How does a binder grip a surface where greasy side chains sit beside charged ones, which are costly to strip of water? That was the problem posed by this patch of helix, strand and loop on the mechanosensitive ion channel protein MscS from Metallosphaera.

The target sequence was: MFEVLLGVQTDPQRIRDIFKDMVNVLEGICSPVRIGASFLCSPSPSSLITVYLAEQEMRPMYLAFRIKSKDSQDIVNFSEKINLKLKDYGVHPTLINSDSTSL

The starting binder, a 123-residue nanobody, was: QLQLVESGGGLVQPGGSLRLSCEASGFTLSDYSSGWYRQAPGKQRELVAFIVSAYIRIYADSVKGRFTISRDNAKNTVYLQMNSLRPEDTAIYYCAKRRRPDSTYLGEEYFYWGKGTPVTVSS

Predicted structure:
């Protein structure tokens, strides 16, 4: 199982507005379903995207996209599509070092 | 018209280093995600490293800490610095970029592939 965590950090109101518009953000990838405080969708039988607002102590919240898949090409593909779509919102995601290995 | 031309492959001893280059023509490489896959004989093509944006570089677990992907936008070129090479890194290395964004198909290959550059890590 491959996994990447992407985060968007900008002013909190923009993060909330983007979060509320998640059906459009994930257009062409999957149809997200709201489950509790998160959106979940499965772009393929082997993959899962979870979107949530991550609140940090003493810091602005960030919008998190957790992408999991059995296929590493899905990680590249969905990361790229999310990155391109977020350009329409004037923001860009960055890699958050969580369970993913990095340099 | 559109081309990806890999270079820098060759024969190298274990523990050695190589730098692969992929020069793009006919399009601006930085407008797309791009990177490297590899295929050993009898195996499936596998991810090595990919630049999704200036802020996102993705590596296969098997190469993390040894390989570094970079891009020179002025030269329209993406590079793979391969250090601490091992015999299991022996493969044909392919440069790739996103072929066409098609959000209606998942699991389909959306990458344009170069012809590949062979790398052999052997005593």
């Amino acid at each position: 199982m491959f996994e990447v965590l992407l985060g968007v950090q900008t002013d909190p109101q923009r993060i909330r507005d983007i979060f509320k518009d998640m059906v459009n953000v994930l257009e062409g990838i999957c149809s997200p379903v709201r489950i509790g405080a998160s959106f979940l969708c499965s772009p393929s039988p082997s993959s899962l995207i979870t979107v949530y607002l991550a609140e940090q102590e003493m810091r602005p919240m960030y919008l998190a996209f957790r992408i999991k898949s059995k296929d590493s090409q899905d990680i590249v593909n969905f990361s790229e599509k999310i990155n391109l779509k977020l350009k329409d919102y004037g923001v860009h995601p960055t890699l958050i070092n969580s369970d993913s290995t990095s340099l | 018209q559109l081309q990806l031309v890999e270079s820098g492959g060759g024969l190298v001893q274990p523990g050695g280093s190589l730098r692969l280059s992929c020069e793009a023509s006919g399009f601006t490489l930085s407008d797309y995600s791009s990177g490297w896959y590899r295929q050993a004989p009898g195996k499936q093509r596998e991810l090595v490293a990919f630049i999704v944006s200036a802020y996102i570089r993705i590596y296969a677990d098997s190469v993390k800490g040894r390989f570094t992907i970079s891009r020179d936008n002025a030269k329209n070129t993406v590079y793979l610095q391969m250090n601490s090479l091992r015999p299991e890194d022996t493969a044909i290395y392919y440069c790739a970029k996103r072929r066409r964004p098609d959000s209606t198909y998942l699991g389909e290959e959306y990458f344009y592939w170069g012809k590949g550059t062979p790398v052999t890590v052997s005593s």

Every structure and outcome here was computed rather than measured. Numbering ran sequentially along each chain, not by an antibody scheme. Each variant was compared with its parent sequence, the best design up to that point.

We begin in the binder's CDR2 with Y55L, where the tyrosine rested against the target's His92 and Thr94. This variant was predicted to bind about as well as the parent sequence, which stayed in place. Leucine kept Thr94 but lost His92, while the binder's Ile56 and Ile58 picked up target Asn83 and Val4, respectively, perhaps offsetting the loss.

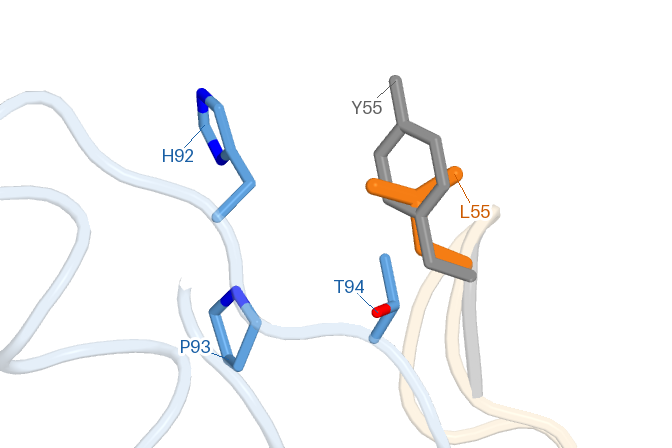
Y55L beside target His92, Pro93 and Thr94, with the old side chain gray, the new one orange and target residues blue. Dashes in these pictures mark polar contacts in a single prediction; the text follows the consensus of the predictions, so the two can differ.

Y59W enlarged a ring that lay against target Leu103. The model suggested that this left affinity about where it was, and it was not kept. Tryptophan only grazed target Ser102 and Leu103, so its extra surface apparently went unused.

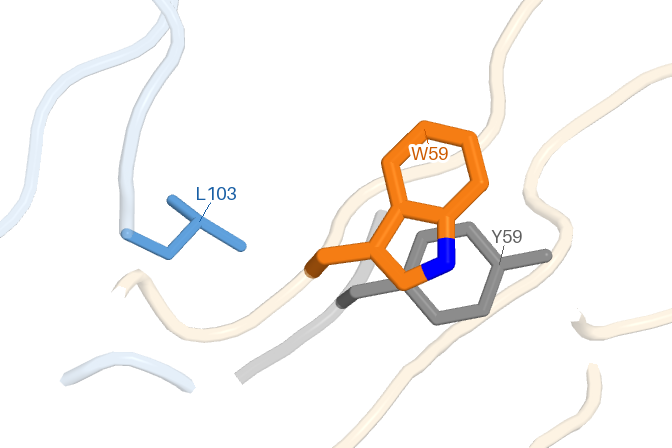
Y59W beside target Leu103.

Y55V put a short, branched side chain in place of the ring on target His92 and Thr94. The binder bearing it was predicted to engage less tightly than the parent sequence. No reliable pose emerged, but since leucine was tolerated, valine may have lacked the reach.

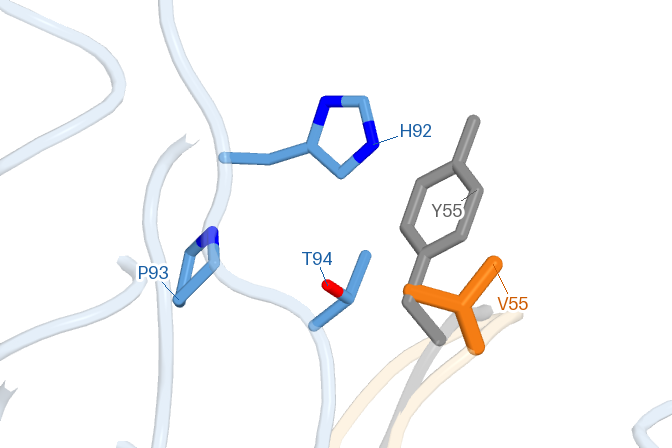
Y55V beside target His92, Pro93 and Thr94.

I58Q replaced an isoleucine nestled against target Ile75 and Val76. When introduced into this binder, it impaired predicted binding. The variant could not be placed with confidence; a polar amide probably suited those hydrocarbon neighbors poorly.

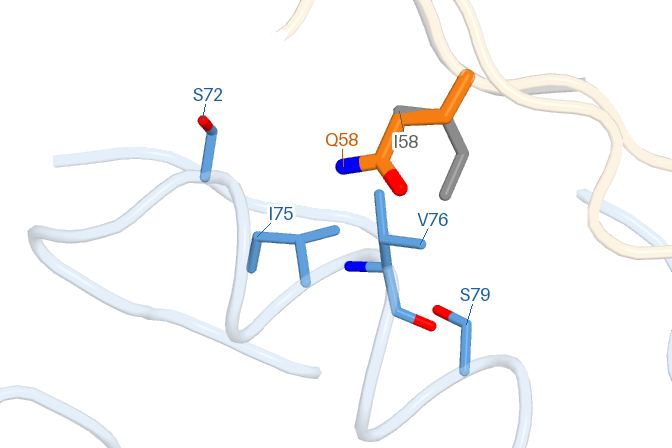
I58Q laid onto the parent's pose, with target Ser72, Ile75, Val76 and Ser79.

S53R changed a serine that just brushed target Asn83. In the model, it appeared to impair binding. The new contacts were uncertain, though a long, charged side chain may have been hard to accommodate there.

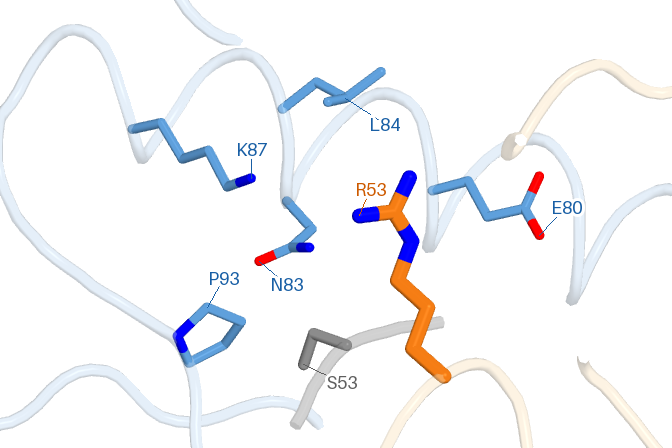
S53R near target Glu80, Asn83 and Leu84.

R98D+F111L altered CDR3. The binder's Arg98 had a hydrogen bond to target Asn77 and a salt bridge to Glu80, but also lay against the positive Lys81; its Phe111 touched target Val76. The change seemed to hurt predicted binding and left no dependable pose. Aspartate might have repelled Glu80, or leucine covered Val76 less well, but the two effects could not be separated.

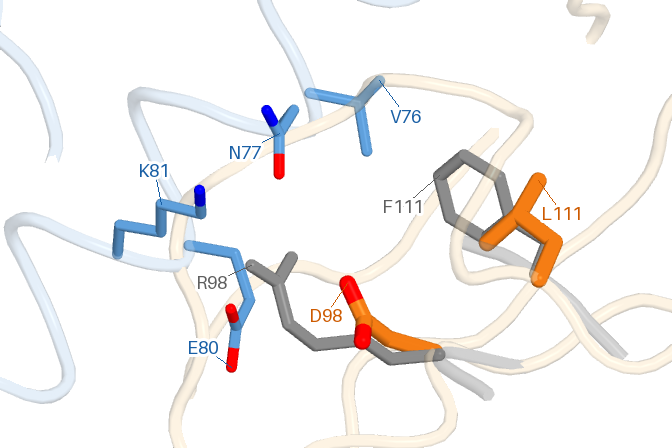
R98D+F111L laid onto the parent's pose, with target Val76, Asn77, Glu80 and Lys81.

R57I replaced a CDR2 arginine that only skimmed target Leu95. For this variant, predicted binding was far better, and it became the parent sequence. Isoleucine hardly touched Leu95 either, but the flanking Ile56 and Ile58 gained target Asn83 and Val4. The substitution may have helped the loop settle, although Y55L had brought those same contacts without a gain, so they did not fully explain it.

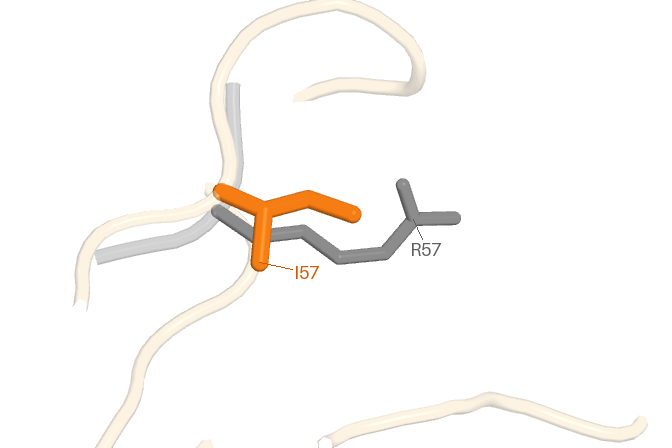
R57I, with no target residue close enough to be drawn.

I58Q was then made in this background, where the isoleucine leaned on target Val4. The model suggested that it left affinity far lower than before. No trustworthy pose resulted, but losses in both backgrounds pointed to a need for a nonpolar side chain.

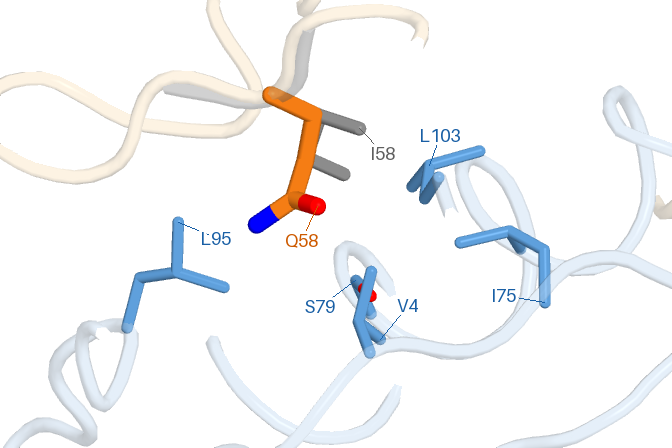
I58Q laid onto the parent's pose, with target Val4, Ile75 and Leu95.

R98S shortened the arginine that hydrogen-bonded to target Asn77 and paired with Glu80. The binder bearing it was predicted to engage more tightly than the parent sequence, and it was carried forward. Serine hydrogen-bonded to Glu80, the binder's Ser33 added a backbone hydrogen bond to that same glutamate, and framework Tyr37 bonded to the backbone of target Gln73. These short polar links plausibly outweighed a salt bridge from a long, flexible side chain.

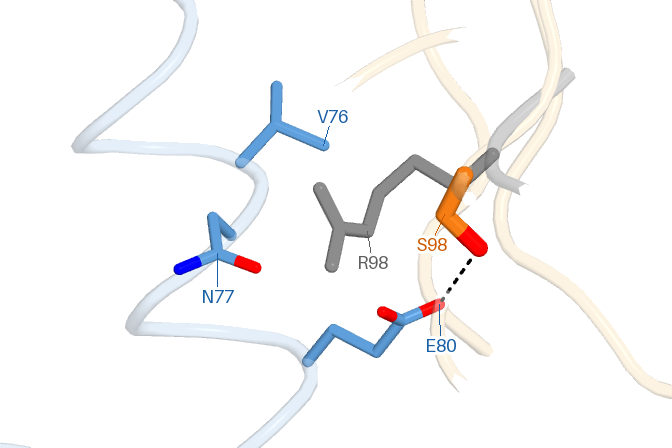
R98S beside target Val76, Asn77 and Glu80.

Y55S removed the ring lying on target His92 and Thr94, at a position that now also shared a backbone hydrogen bond with target Leu95. When introduced, it severely impaired predicted binding, and the pose became uncertain. Taken with leucine and valine, serine suggested that this position needed a sizable hydrophobic surface.

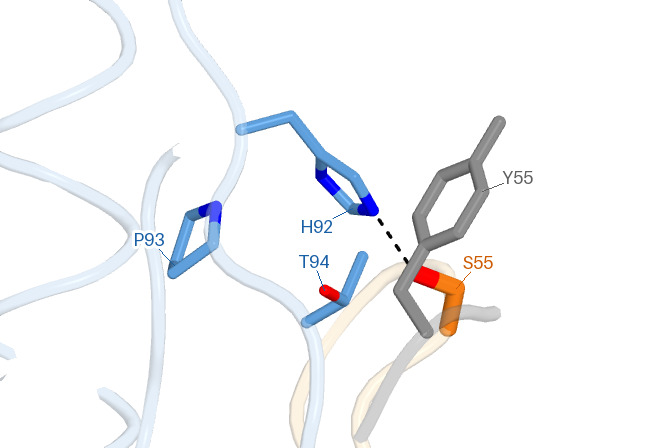
Y55S beside target His92, Pro93 and Thr94.

S33G+Y110W changed the CDR1 serine that held target Glu80 through backbone and side chain, along with a CDR3 tyrosine that touched and hydrogen-bonded to target Asn77. The pair appeared to impair modelled binding greatly, with no clear pose. Losing the serine hydroxyl was one possible cause, and the bulk of tryptophan another.

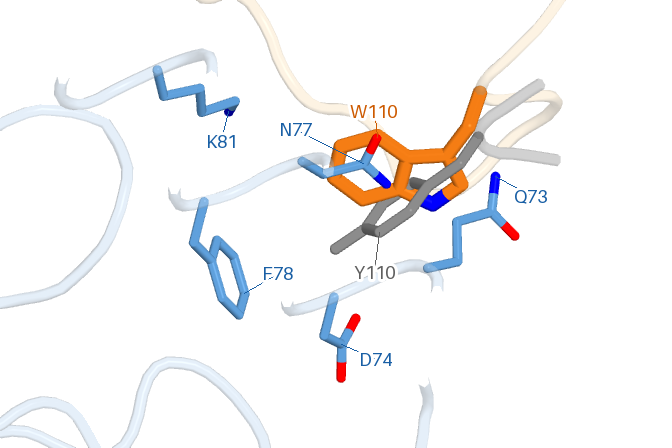
Y110W, from S33G+Y110W, near target Gln73, Asn77 and Lys81.

E109D trimmed one methylene from a CDR3 glutamate that had no lasting contact with the target. The change seemed to help predicted binding, and it joined the parent sequence. Aspartate found no steady partner either, so the contacts did not explain the gain.

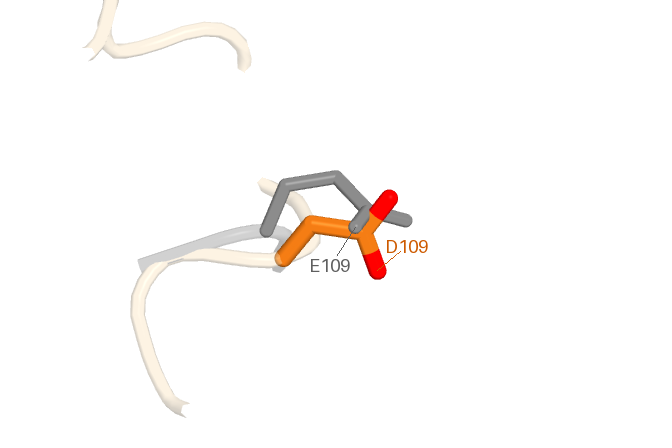
E109D, with no target residue close enough to be drawn.

S33T+S98G altered both serines that hydrogen-bonded to target Glu80. For this variant, computed binding was far worse, and its placement was unreliable. Glycine removed one hydroxyl and threonine added a methyl beside the other; either could have disturbed the bonding around the carboxylate.

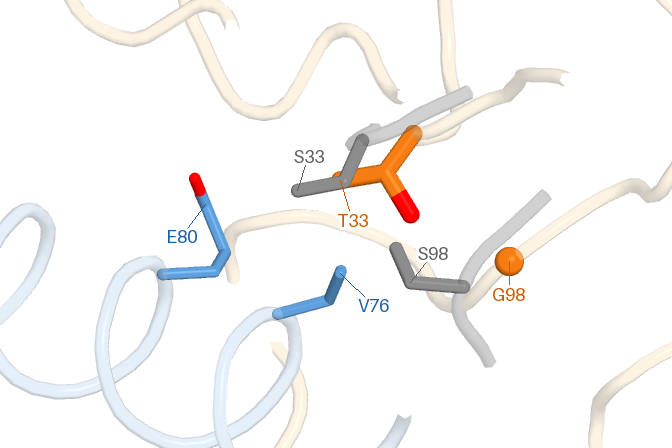
S33T+S98G beside target Val76 and Glu80.

S33M+I56W enlarged both a serine bonded to target Glu80 and the isoleucine seated on target Leu6 and Pro93. The model suggested that this left affinity far lower than before. Without a credible pose, lost hydrogen bonding and crowding by either larger side chain all remained possible.

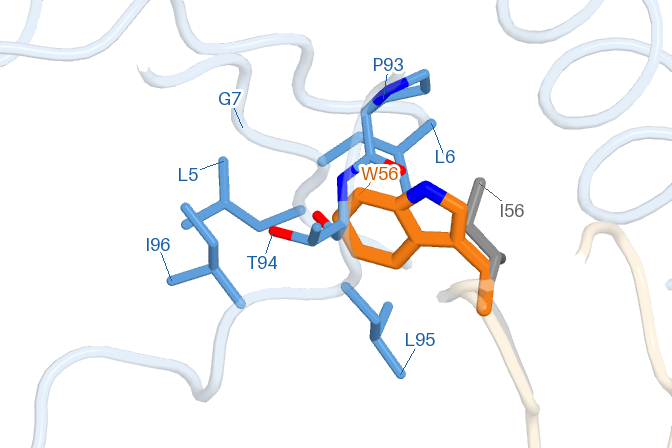
I56W, from S33M+I56W, laid onto the parent's pose near target Leu6, Pro93 and Leu95.

Y105R+Y110N replaced two CDR3 tyrosines. Tyr105 touched target Ser44 and Asp74, hydrogen-bonding to the latter, while Tyr110 bonded to target Asn77 and Glu80. The binder bearing both was predicted to engage more tightly than the parent sequence, and took its place. Arg105 lay against target Gly28 and made a backbone hydrogen bond to Lys81, whereas Asn110 scarcely reached target Gln73. The binder's Thr104 gained target Leu84 and Lys85, and its Leu106 bonded backbone to backbone with Gly28. The loop had apparently found a new seat, though neither substitution could be credited alone.

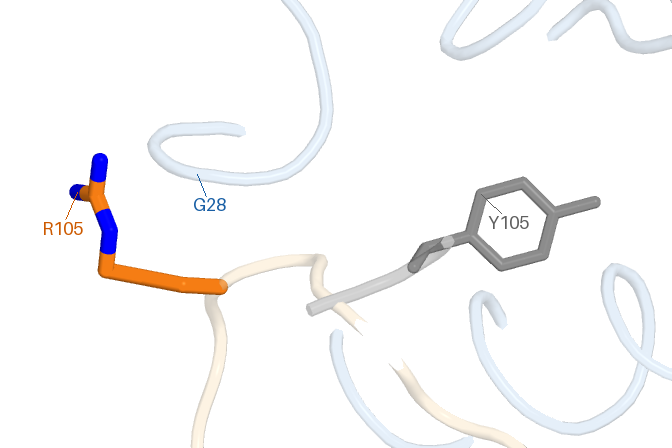
Y105R, from Y105R+Y110N, near target Gly28, with the old binder laid onto the new pose.

S53A+I56L changed the serine at the fringe of target Asn83 and the isoleucine on target Leu6 and Pro93. When introduced together, they sharply impaired predicted binding and gave no convincing pose. Leucine's different branching may have spoiled the fit, or the serine, whose replacement by arginine also hurt, may have supported the loop's shape.

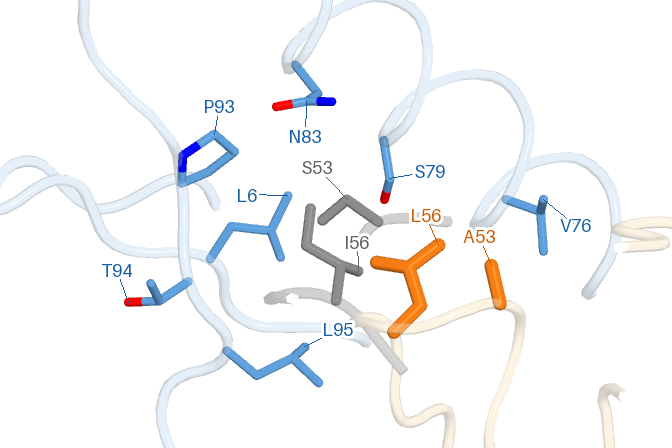
S53A+I56L near target Leu6, Asn83 and Pro93.

The best design overall therefore carried R57I+R98S+Y105R+E109D+Y110N. It was predicted to bind far better than the start, with a confidently modelled interface.

Its sequence was: QLQLVESGGGLVQPGGSLRLSCEASGFTLSDYSSGWYRQAPGKQRELVAFIVSAYIIIYADSVKGRFTISRDNAKNTVYLQMNSLRPEDTAIYYCAKSRRPDSTRLGEDNFYWGKGTPVTVSS

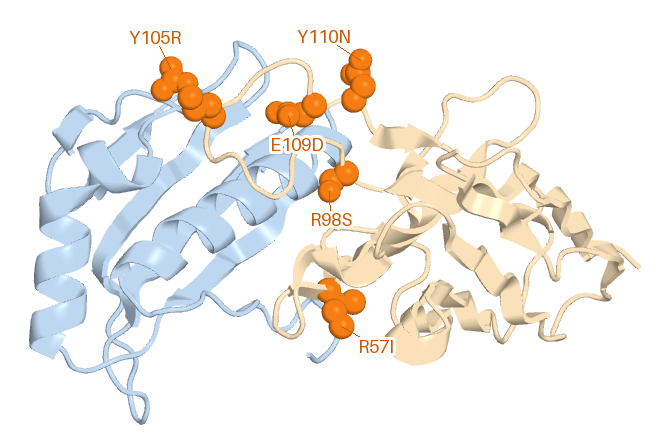
The whole final complex, with the target pale blue, the binder pale orange and side chains that differ from the start as orange spheres.

So what did this target want from a binder? The predictions favored a hydrophobic CDR2: a large side chain at position 55 against target His92 and Thr94, isoleucine at 56 on Leu6 and Pro93, and isoleucine at 58 on Val4, with isoleucine preferred to arginine between them. The binder's Phe50, Val52 and Phe111 covered target Val76.

For the polar surface, they favored small hydrogen-bond donors, serines at 33 and 98, around target Glu80. In the favored CDR3 arrangement, Thr104 and Leu106 supplied packing, backbone groups bonded to target Gly28, Asn77 and Lys81, and Asp109 now formed a salt bridge with Lys81.

The predictions disfavored small residues at binder position 55, glutamine at 58 and arginine at 53. They also argued against disturbing the binder's Ser33 or Ile56, although those two were only ever changed alongside another substitution.